Client: The target is the bacterial mitomycin resistance protein: MNPAKVDRARLHRLEDLPNIGKACAADLRLIGITTPAQLTGRDPYELYDLLCVATATRQDPCMIDVFVSIVRFMDGGPSQPWWAYTAERKARQAAQRQPSAR

The starting nanobody, numbered sequentially like the target, is: QVQLVESGGGSVQAGGSLRLSCAASGYTSSIPVMGWFRQAPGKEREGVAALARRSGLAYYADSVKGRFTVSLDNAKNTVYLQMNSLKPEDTALYYCAAFGPDPGPLLNGEFYDYWGQGTQVTVSA

Backbone model:
């Protein structure tokens, strides 16, 4: 759904979530997410890896940003477009380049 | 630039086990997926397994499921392939590879940008 049209009081289906259309809802069902409530407390990066393994396909990295948008929304955050989270993902990936293992 | 070095190949009788290692160096933290491939003489190279480095989740070719296990040692930047219940059909040159920037199938070598030299595995009947 367009993030501007999302109504927190009317979350019945996955497609009622911000940034979630029919294709992404099918992807969520493939990894065992069938209702919006099941996103509470989940790790969006782990959801992305589950999808990659379930589809035998490395997905577009923007799917991480979509999963961040819906998990944070279900954890009480604002409804936002997925591209609002791209810079955070890239910063997290840059921090992981520092080898803590010596 | 990423460099990959395989080791642990050798000869073993059918039913035996081997553990292959792939030591990665260079800018490896940006590589989200590592893969194992193999090529027998006169055959096309085929995907064996893929590992999502962040989570440790893995995907396997049907021909090796239940026999092979891929794992990661983050401290050593080393990916392992534990091969159990080996069969003569597993005889091949085994390659470690690192996934490129584009999305694509986990077991399709065309999406992998960095490759090791290969290590030979020979399984005798």
């Amino acid at each position: 759904m367009n993030p501007a049209k999302v109504d927190r009081a009317r979350l019945h289906r996955l497609e009622d979530l911000p940034n979630i259309g029919k294709a992404c809802a099918a992807d969520l069902r493939l990894i065992g997410i069938t209702t919006p409530a099941q996103l509470t407390g989940r790790d969006p990066y782990e959801l992305y890896d589950l999808l990659c393994v379930a589809t035998a396909t490395r997905q577009d990295p923007c799917m991480i940003d979509v999963f961040v948008s819906i998990v944070r929304f279900m954890d009480g955050g604002p409804s936002q477009p997925w591209w609002a989270y791209t810079a955070e993902r890239k910063a997290r990936q840059a921090a992981q380049r520092q080898p803590s293992a010596r | 630039q990423v460099q990959l070095v395989e080791s642990g190949g050798g000869s073993v009788q059918a039913g035996g086990s081997l553990r292959l290692s792939c030591a990665a160096s260079g800018y490896t933290s940006s590589i989200p997926v590592m893969g194992w491939f193999r090529q027998a003489p006169g055959k096309e190279r085929e995907g064996v397994a893929a590992l999502a480095r962040r989570s440790g989740l893995a995907y396997y070719a049907d021909s090796v499921k239940g026999r092979f296990t891929v794992s990661l040692d983050n401290a050593k930047n080393t990916v392992y392939l534990q091969m159990n219940s080996l069969k003569p059909e597993d005889t091949a040159l085994y390659y470690c590879a690192a996934f490129g920037p584009d999305p694509g199938p986990l077991l399709n070598g065309e999406f992998y940008d960095y490759w090791g030299q290969g290590t030979q595995v020979t399984v005798s009947a």

Consultant: Every structure and binding effect here comes from computation, not measurement.

Client: The nanobody's P32, in CDR1, rests against target R58, and its P103, in CDR3, against target Q59 and D60. Any predicted binding benefit from P32L/P103F?

Consultant: No predicted benefit, no harm. F103 additionally reaches target P61, and the nanobody's G100 and D102 gain backbone hydrogen bonds to R58, but L32 only grazes it. Gains and losses may cancel. The starting design remains the template.

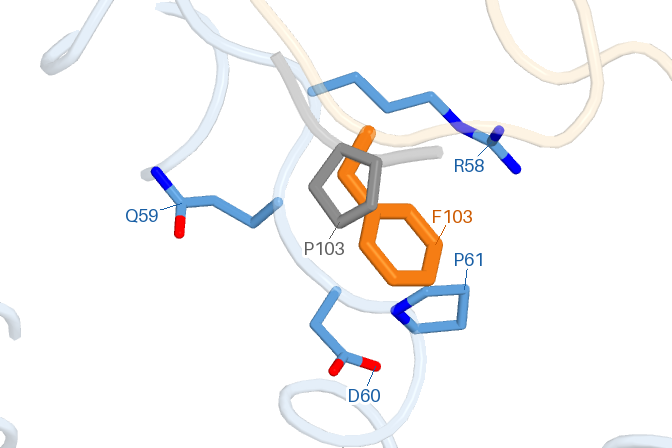
P103F beside target R58, Q59, D60 and P61, with the old side chain gray, the new one orange and target residues blue. Throughout, dashed lines are the polar contacts of just the one model drawn; the text follows the consensus of the predictions, so the two can differ.

Client: S29 in CDR1 brushes target Q96 and R97, and Y59 in CDR2 lies against target A56. How is the predicted favourability of binding affected by S29L/Y59K?

Consultant: It falls sharply, and no reliable binding arrangement emerges. Lysine may be a poor substitute for a ring covering a small nonpolar residue, though either replacement could be responsible.

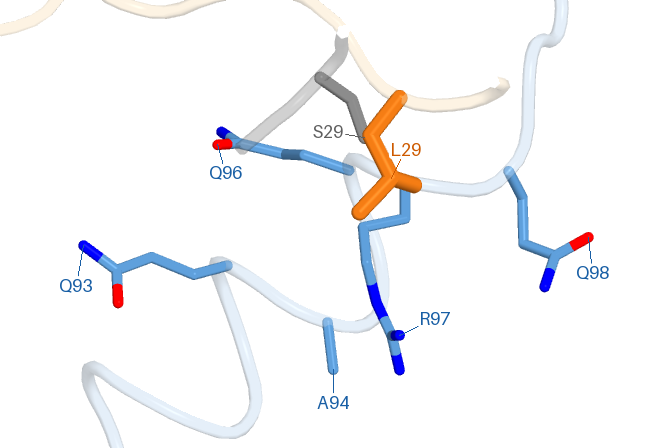
S29L near target Q96 and R97, overlaid on the template's pose.

Client: R54 in CDR2 leans on target Y45 and forms a salt bridge with target D49, while F99 in CDR3 meets target R58. Is R54K/F99L predicted to improve on the template?

Consultant: No, a large step backward, with no dependable placement on the target. Charge and hydrophobicity are conserved, so shape may matter: both replacements remove flat groups suited to lying against aromatic or arginine side chains.

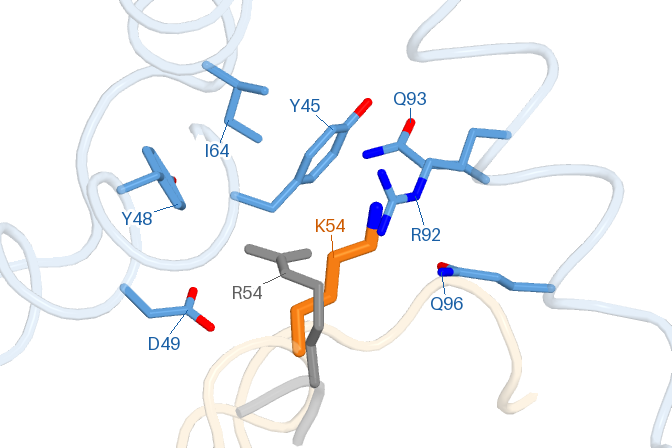
R54K near target Y45 and D49, overlaid on the template's pose.

Client: S29 skims target Q96 and R97, and A52 in CDR2 touches target D49. True or false: S29N/A52G would boost predicted affinity.

Consultant: False; predicted affinity drops steeply, and the docking becomes uncertain. Glycine removes the methyl group that meets D49 and may loosen CDR2, but the asparagine could contribute too.

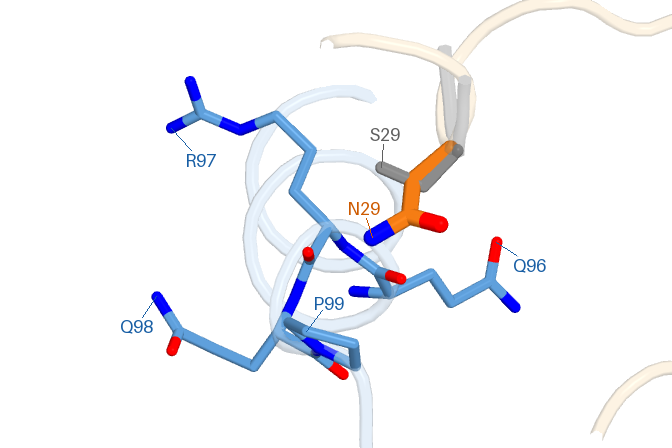
S29N near target Q96 and R97, overlaid on the template's pose.

Client: D102 in CDR3 makes only glancing contact with target R58. Any predicted binding benefit from D102A?

Consultant: Yes, a predicted benefit, and this design becomes the template. Alanine touches R58 just as lightly, so contacts don't explain the gain. Shedding a negative charge may help in a loop that passes near target D60.

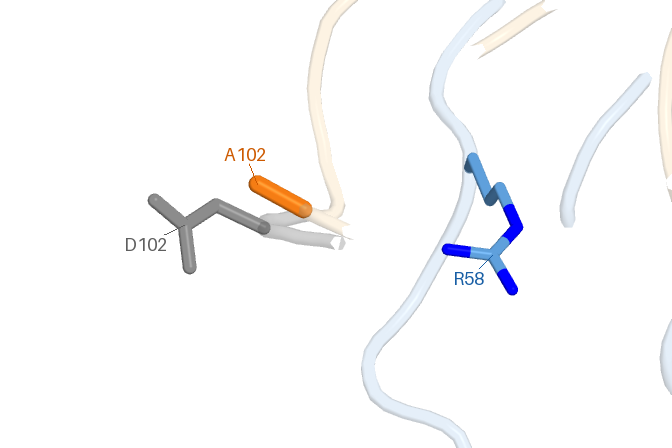
D102A beside target R58.

Client: A52 sits against target D49, and P103 now against target Q59. How does A52R/P103F affect the modelled favourability of binding?

Consultant: It goes far down, leaving no trustworthy complex. P103F was tolerated alongside P32L, so suspicion leans toward the arginine, which may be too long for this spot despite the acid nearby.

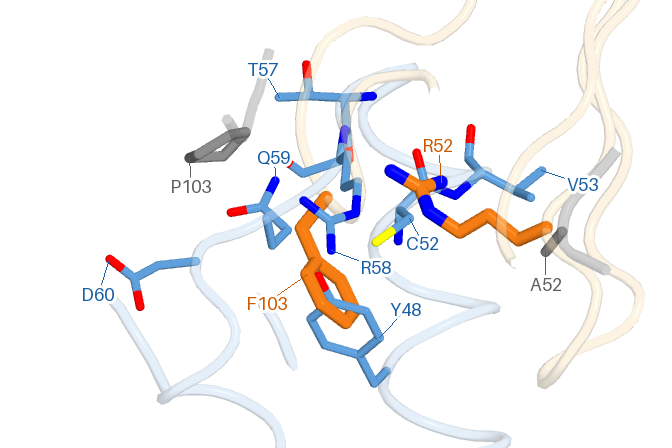
A52R/P103F near target C52, V53, Q59 and D60, overlaid on the template's pose.

Client: P32 contacts target R58. L106 in CDR3 nestles against target A56, T57 and R58, with a backbone-to-backbone hydrogen bond to A56. Would you expect P32L/L106F to be an improvement?

Consultant: No, a major predicted setback, without a settled binding mode. A rigid ring may not fit where leucine does and could displace that backbone bond, though P32L may share the blame.

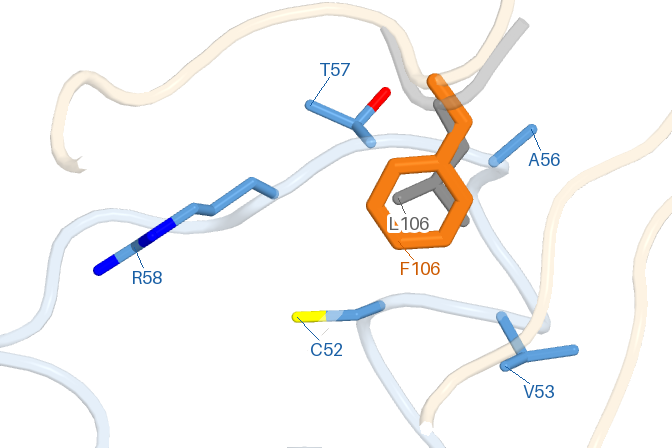
L106F beside target A56, T57 and R58.

Client: The backbone of G104 in CDR3 hydrogen-bonds to the backbone of target R58. True or false: G104W would raise the computed affinity.

Consultant: False; computed affinity plunges, and the nanobody finds no convincing position. This replacement stands alone, so the effect is its own. Glycine probably lets the backbones approach closely, or permits a bend that tryptophan resists.

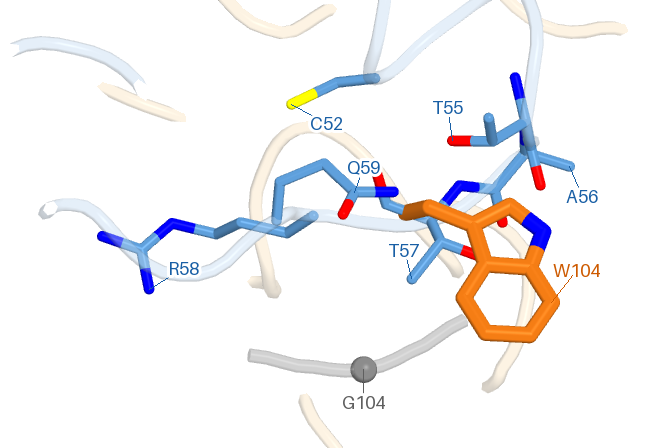
G104W near target T57, R58 and Q59, overlaid on the template's pose.

Client: P101 in CDR3 makes a backbone hydrogen bond to target R58, and L106 holds target A56 through R58. Any predicted benefit from P101W/L106F?

Consultant: None. It's a severe predicted liability, with the complex left ill-defined. Both designs containing L106F fare badly, which suggests crowding there, but losing proline's stiffness could also unsettle the loop.

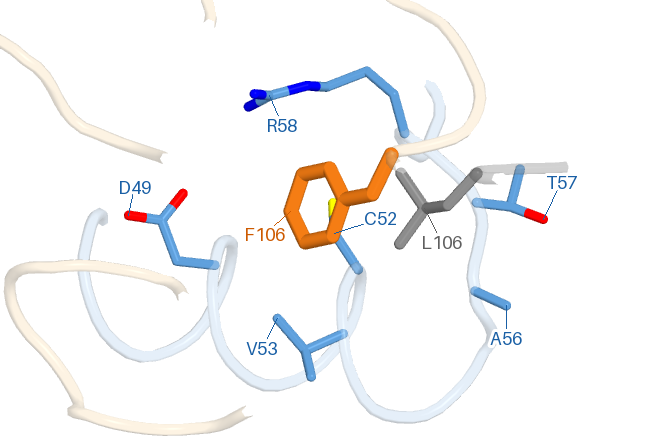
L106F beside target V53, A56, T57 and R58.

Client: The nanobody's A58, in CDR2, just reaches target V53, and F99 lies against target R58. What does A58I/F99Y do to the predicted favourability of binding?

Consultant: It goes down heavily, and no firm pose is found. The added hydroxyl or the branched isoleucine may lack room; the pair doesn't reveal which.

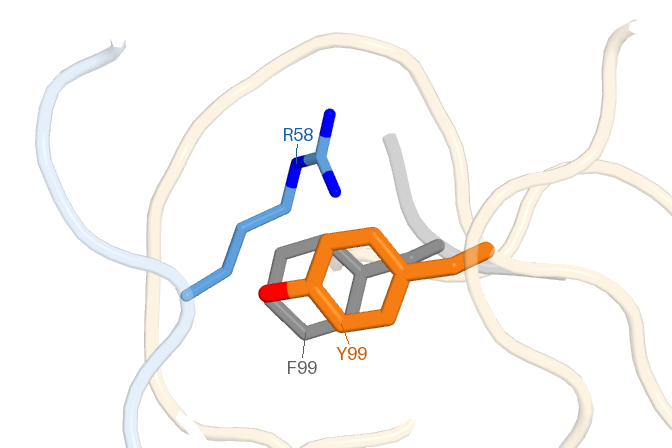
F99Y beside target R58.

Client: T28 in CDR1 has no lasting target contact, while P101 has its backbone bond to target R58. Is T28H/P101E a predicted improvement on the template?

Consultant: No, a step backward. E101 keeps that bond and the nanobody's G26 gains a backbone hydrogen bond to target S100, but P32 loses its contact with R58. H28 still makes no steady contact. Giving up proline may subtly shift the loops around R58, although neither replacement is isolated.

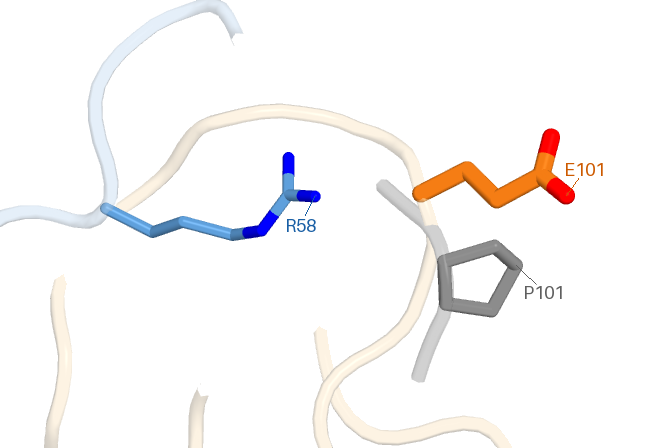
P101E beside target R58.

Client: S55 in CDR2 touches and hydrogen-bonds to target D49, and A102 grazes target R58. True or false: S55T/A102R would boost predicted affinity.

Consultant: True, predicted affinity goes up, and both replacements enter the template. Threonine keeps the D49 hydrogen bond and also contacts target E46, plausibly thanks to its extra methyl group. R102 still only skims R58, though its positive charge may suit the target's nearby acids. The credit can't be divided.

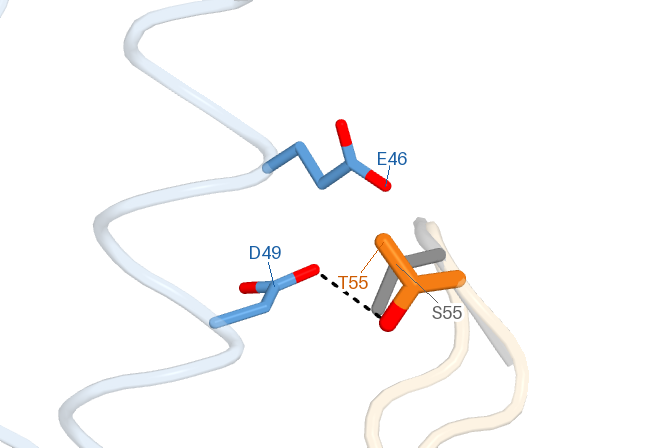
S55T beside target E46 and D49.

Client: P105 in CDR3 lightly touches target A56 and T57, next to L106 with its close fit and backbone bond to A56. Any computed benefit from P105R/L106T?

Consultant: None. It's a large computed liability, and the binding position becomes unclear. Threonine offers less nonpolar surface than leucine, and removing proline may slacken the loop.

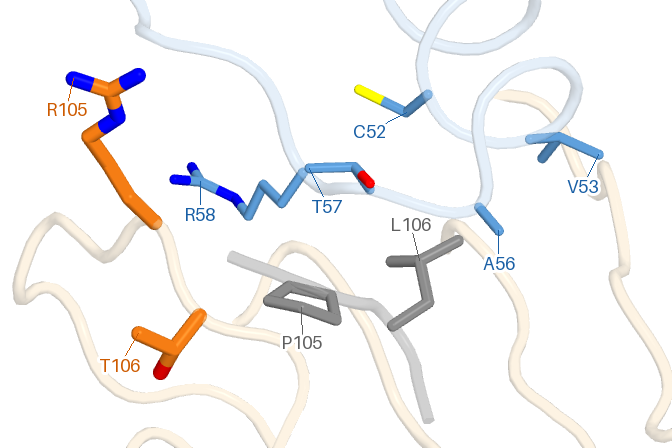
P105R/L106T near target A56, T57 and R58, overlaid on the template's pose.

Client: G26 in CDR1 has no regular target contact, and G104 pairs its backbone with that of target R58. How is the expected favourability of binding affected by G26P/G104I?

Consultant: It drops a long way, with no credible docking. That echoes G104W and fits a need for glycine at 104, though proline could separately distort CDR1.

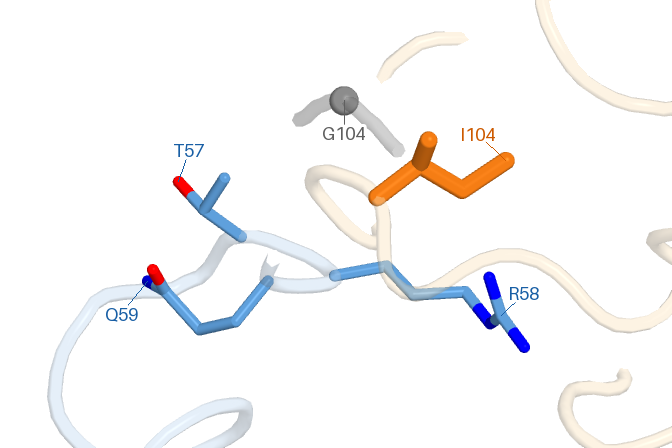
G104I near target T57, R58 and Q59, overlaid on the template's pose.

Client: A52 meets target D49, while its CDR2 neighbour R53 has no steady partner on the target. Is A52L/R53T predicted to beat the template?

Consultant: Yes, a predicted improvement, and it becomes the new template. L52 keeps the D49 contact and extends to target V53, while T53 stays out of steady contact. Leucine probably fills nonpolar space that glycine leaves empty and charged arginine suits poorly, but R53T may help indirectly.

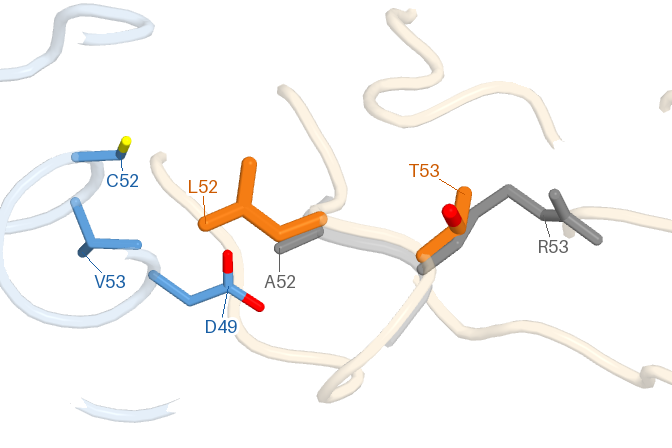
A52L/R53T near target D49, C52 and V53.

Client: P103 rests on target Q59 and D60, and G104 bonds to the backbone of target R58. True or false: P103F/G104V would strengthen modelled binding.

Consultant: False; modelled affinity falls drastically, and no clear complex forms. Since P103F was once tolerated and bulk at 104 repeatedly accompanies a collapse, valine is the likelier cause.

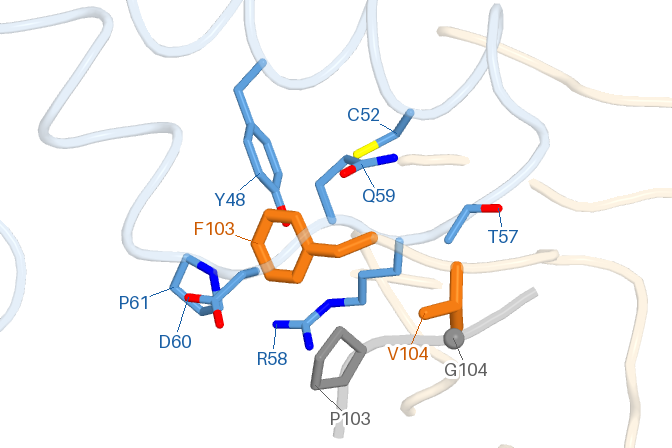
P103F/G104V near target R58, Q59 and D60, overlaid on the template's pose.

Client: R102 brushes target R58, and L106 lies along target A56, T57 and R58. Any predicted binding benefit from R102K/L106E?

Consultant: None. It's a heavy predicted liability, without a reliable pose. The lysine replacement is conservative and at a marginal contact, so the likelier problem is a charged glutamate where leucine's nonpolar side chain fits closely.

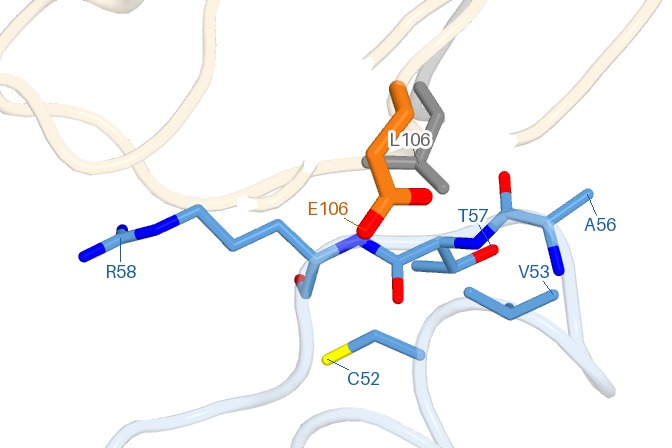
L106E near target A56, T57 and R58, overlaid on the template's pose.

Client: P32 still sits against target R58. How does P32L alone affect the predicted favourability of binding?

Consultant: It goes down greatly. L32 still lies against R58, so contacts don't explain the loss. Proline may hold CDR1 in a useful shape. P32L/P103F was neutral in the starting design, so the cost seems to depend on the surrounding sequence.

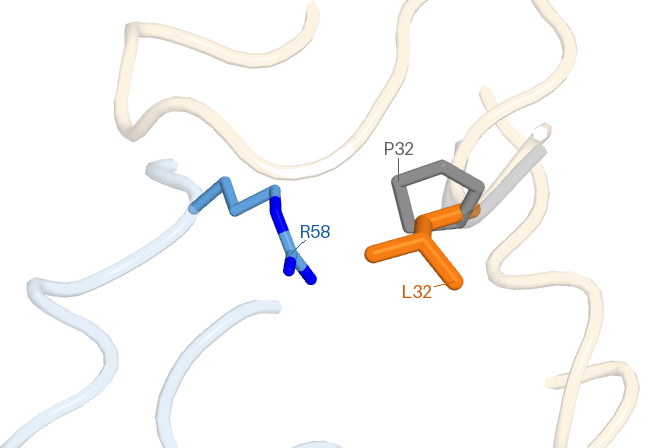
P32L beside target R58.

Client: Which design comes out best overall?

Consultant: The one carrying A52L/R53T/S55T/D102R relative to the start. It has a confidently modelled interface and is predicted to bind far better than the starting nanobody. Its sequence is: QVQLVESGGGSVQAGGSLRLSCAASGYTSSIPVMGWFRQAPGKEREGVAALLTRTGLAYYADSVKGRFTVSLDNAKNTVYLQMNSLKPEDTALYYCAAFGPRPGPLLNGEFYDYWGQGTQVTVSA

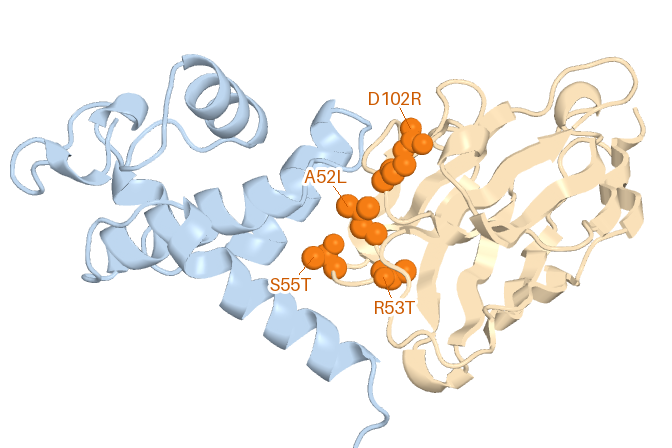
The whole final complex, with the target pale blue, the nanobody pale orange and side chains that differ from the start as orange spheres.

Client: What does this target want from a binder?

Consultant: The predictions favor a grip on two neighbouring patches. On the target's helix around D49, CDR2 supplies R54 for the salt bridge and contact with Y45, and a small hydroxyl side chain, T55, for a hydrogen bond. Medium-sized nonpolar residues complete it: L52 against target D49 and V53, and L57 against target D49 and L50.

On the target's loop from A56 to D60, they favor backbone hydrogen bonds from the nanobody's P101, G104 and L106, with no side chain at 104 and leucine's nonpolar shape at 106. The nanobody's F99 and P32 lie against target R58, Y59 covers target A56, and P103 meets target Q59 and D60. At the edge, its S29 touches target R97. Position 102 makes little contact, and the favored designs carry alanine or arginine there instead of aspartate.

The predictions argue most directly against bulk at 104 and against P32L on its own. They also disfavor aromatic, polar or charged residues at 106, glycine or arginine at 52, and even conservative replacements at 54 and 99, though those warnings rest on paired replacements.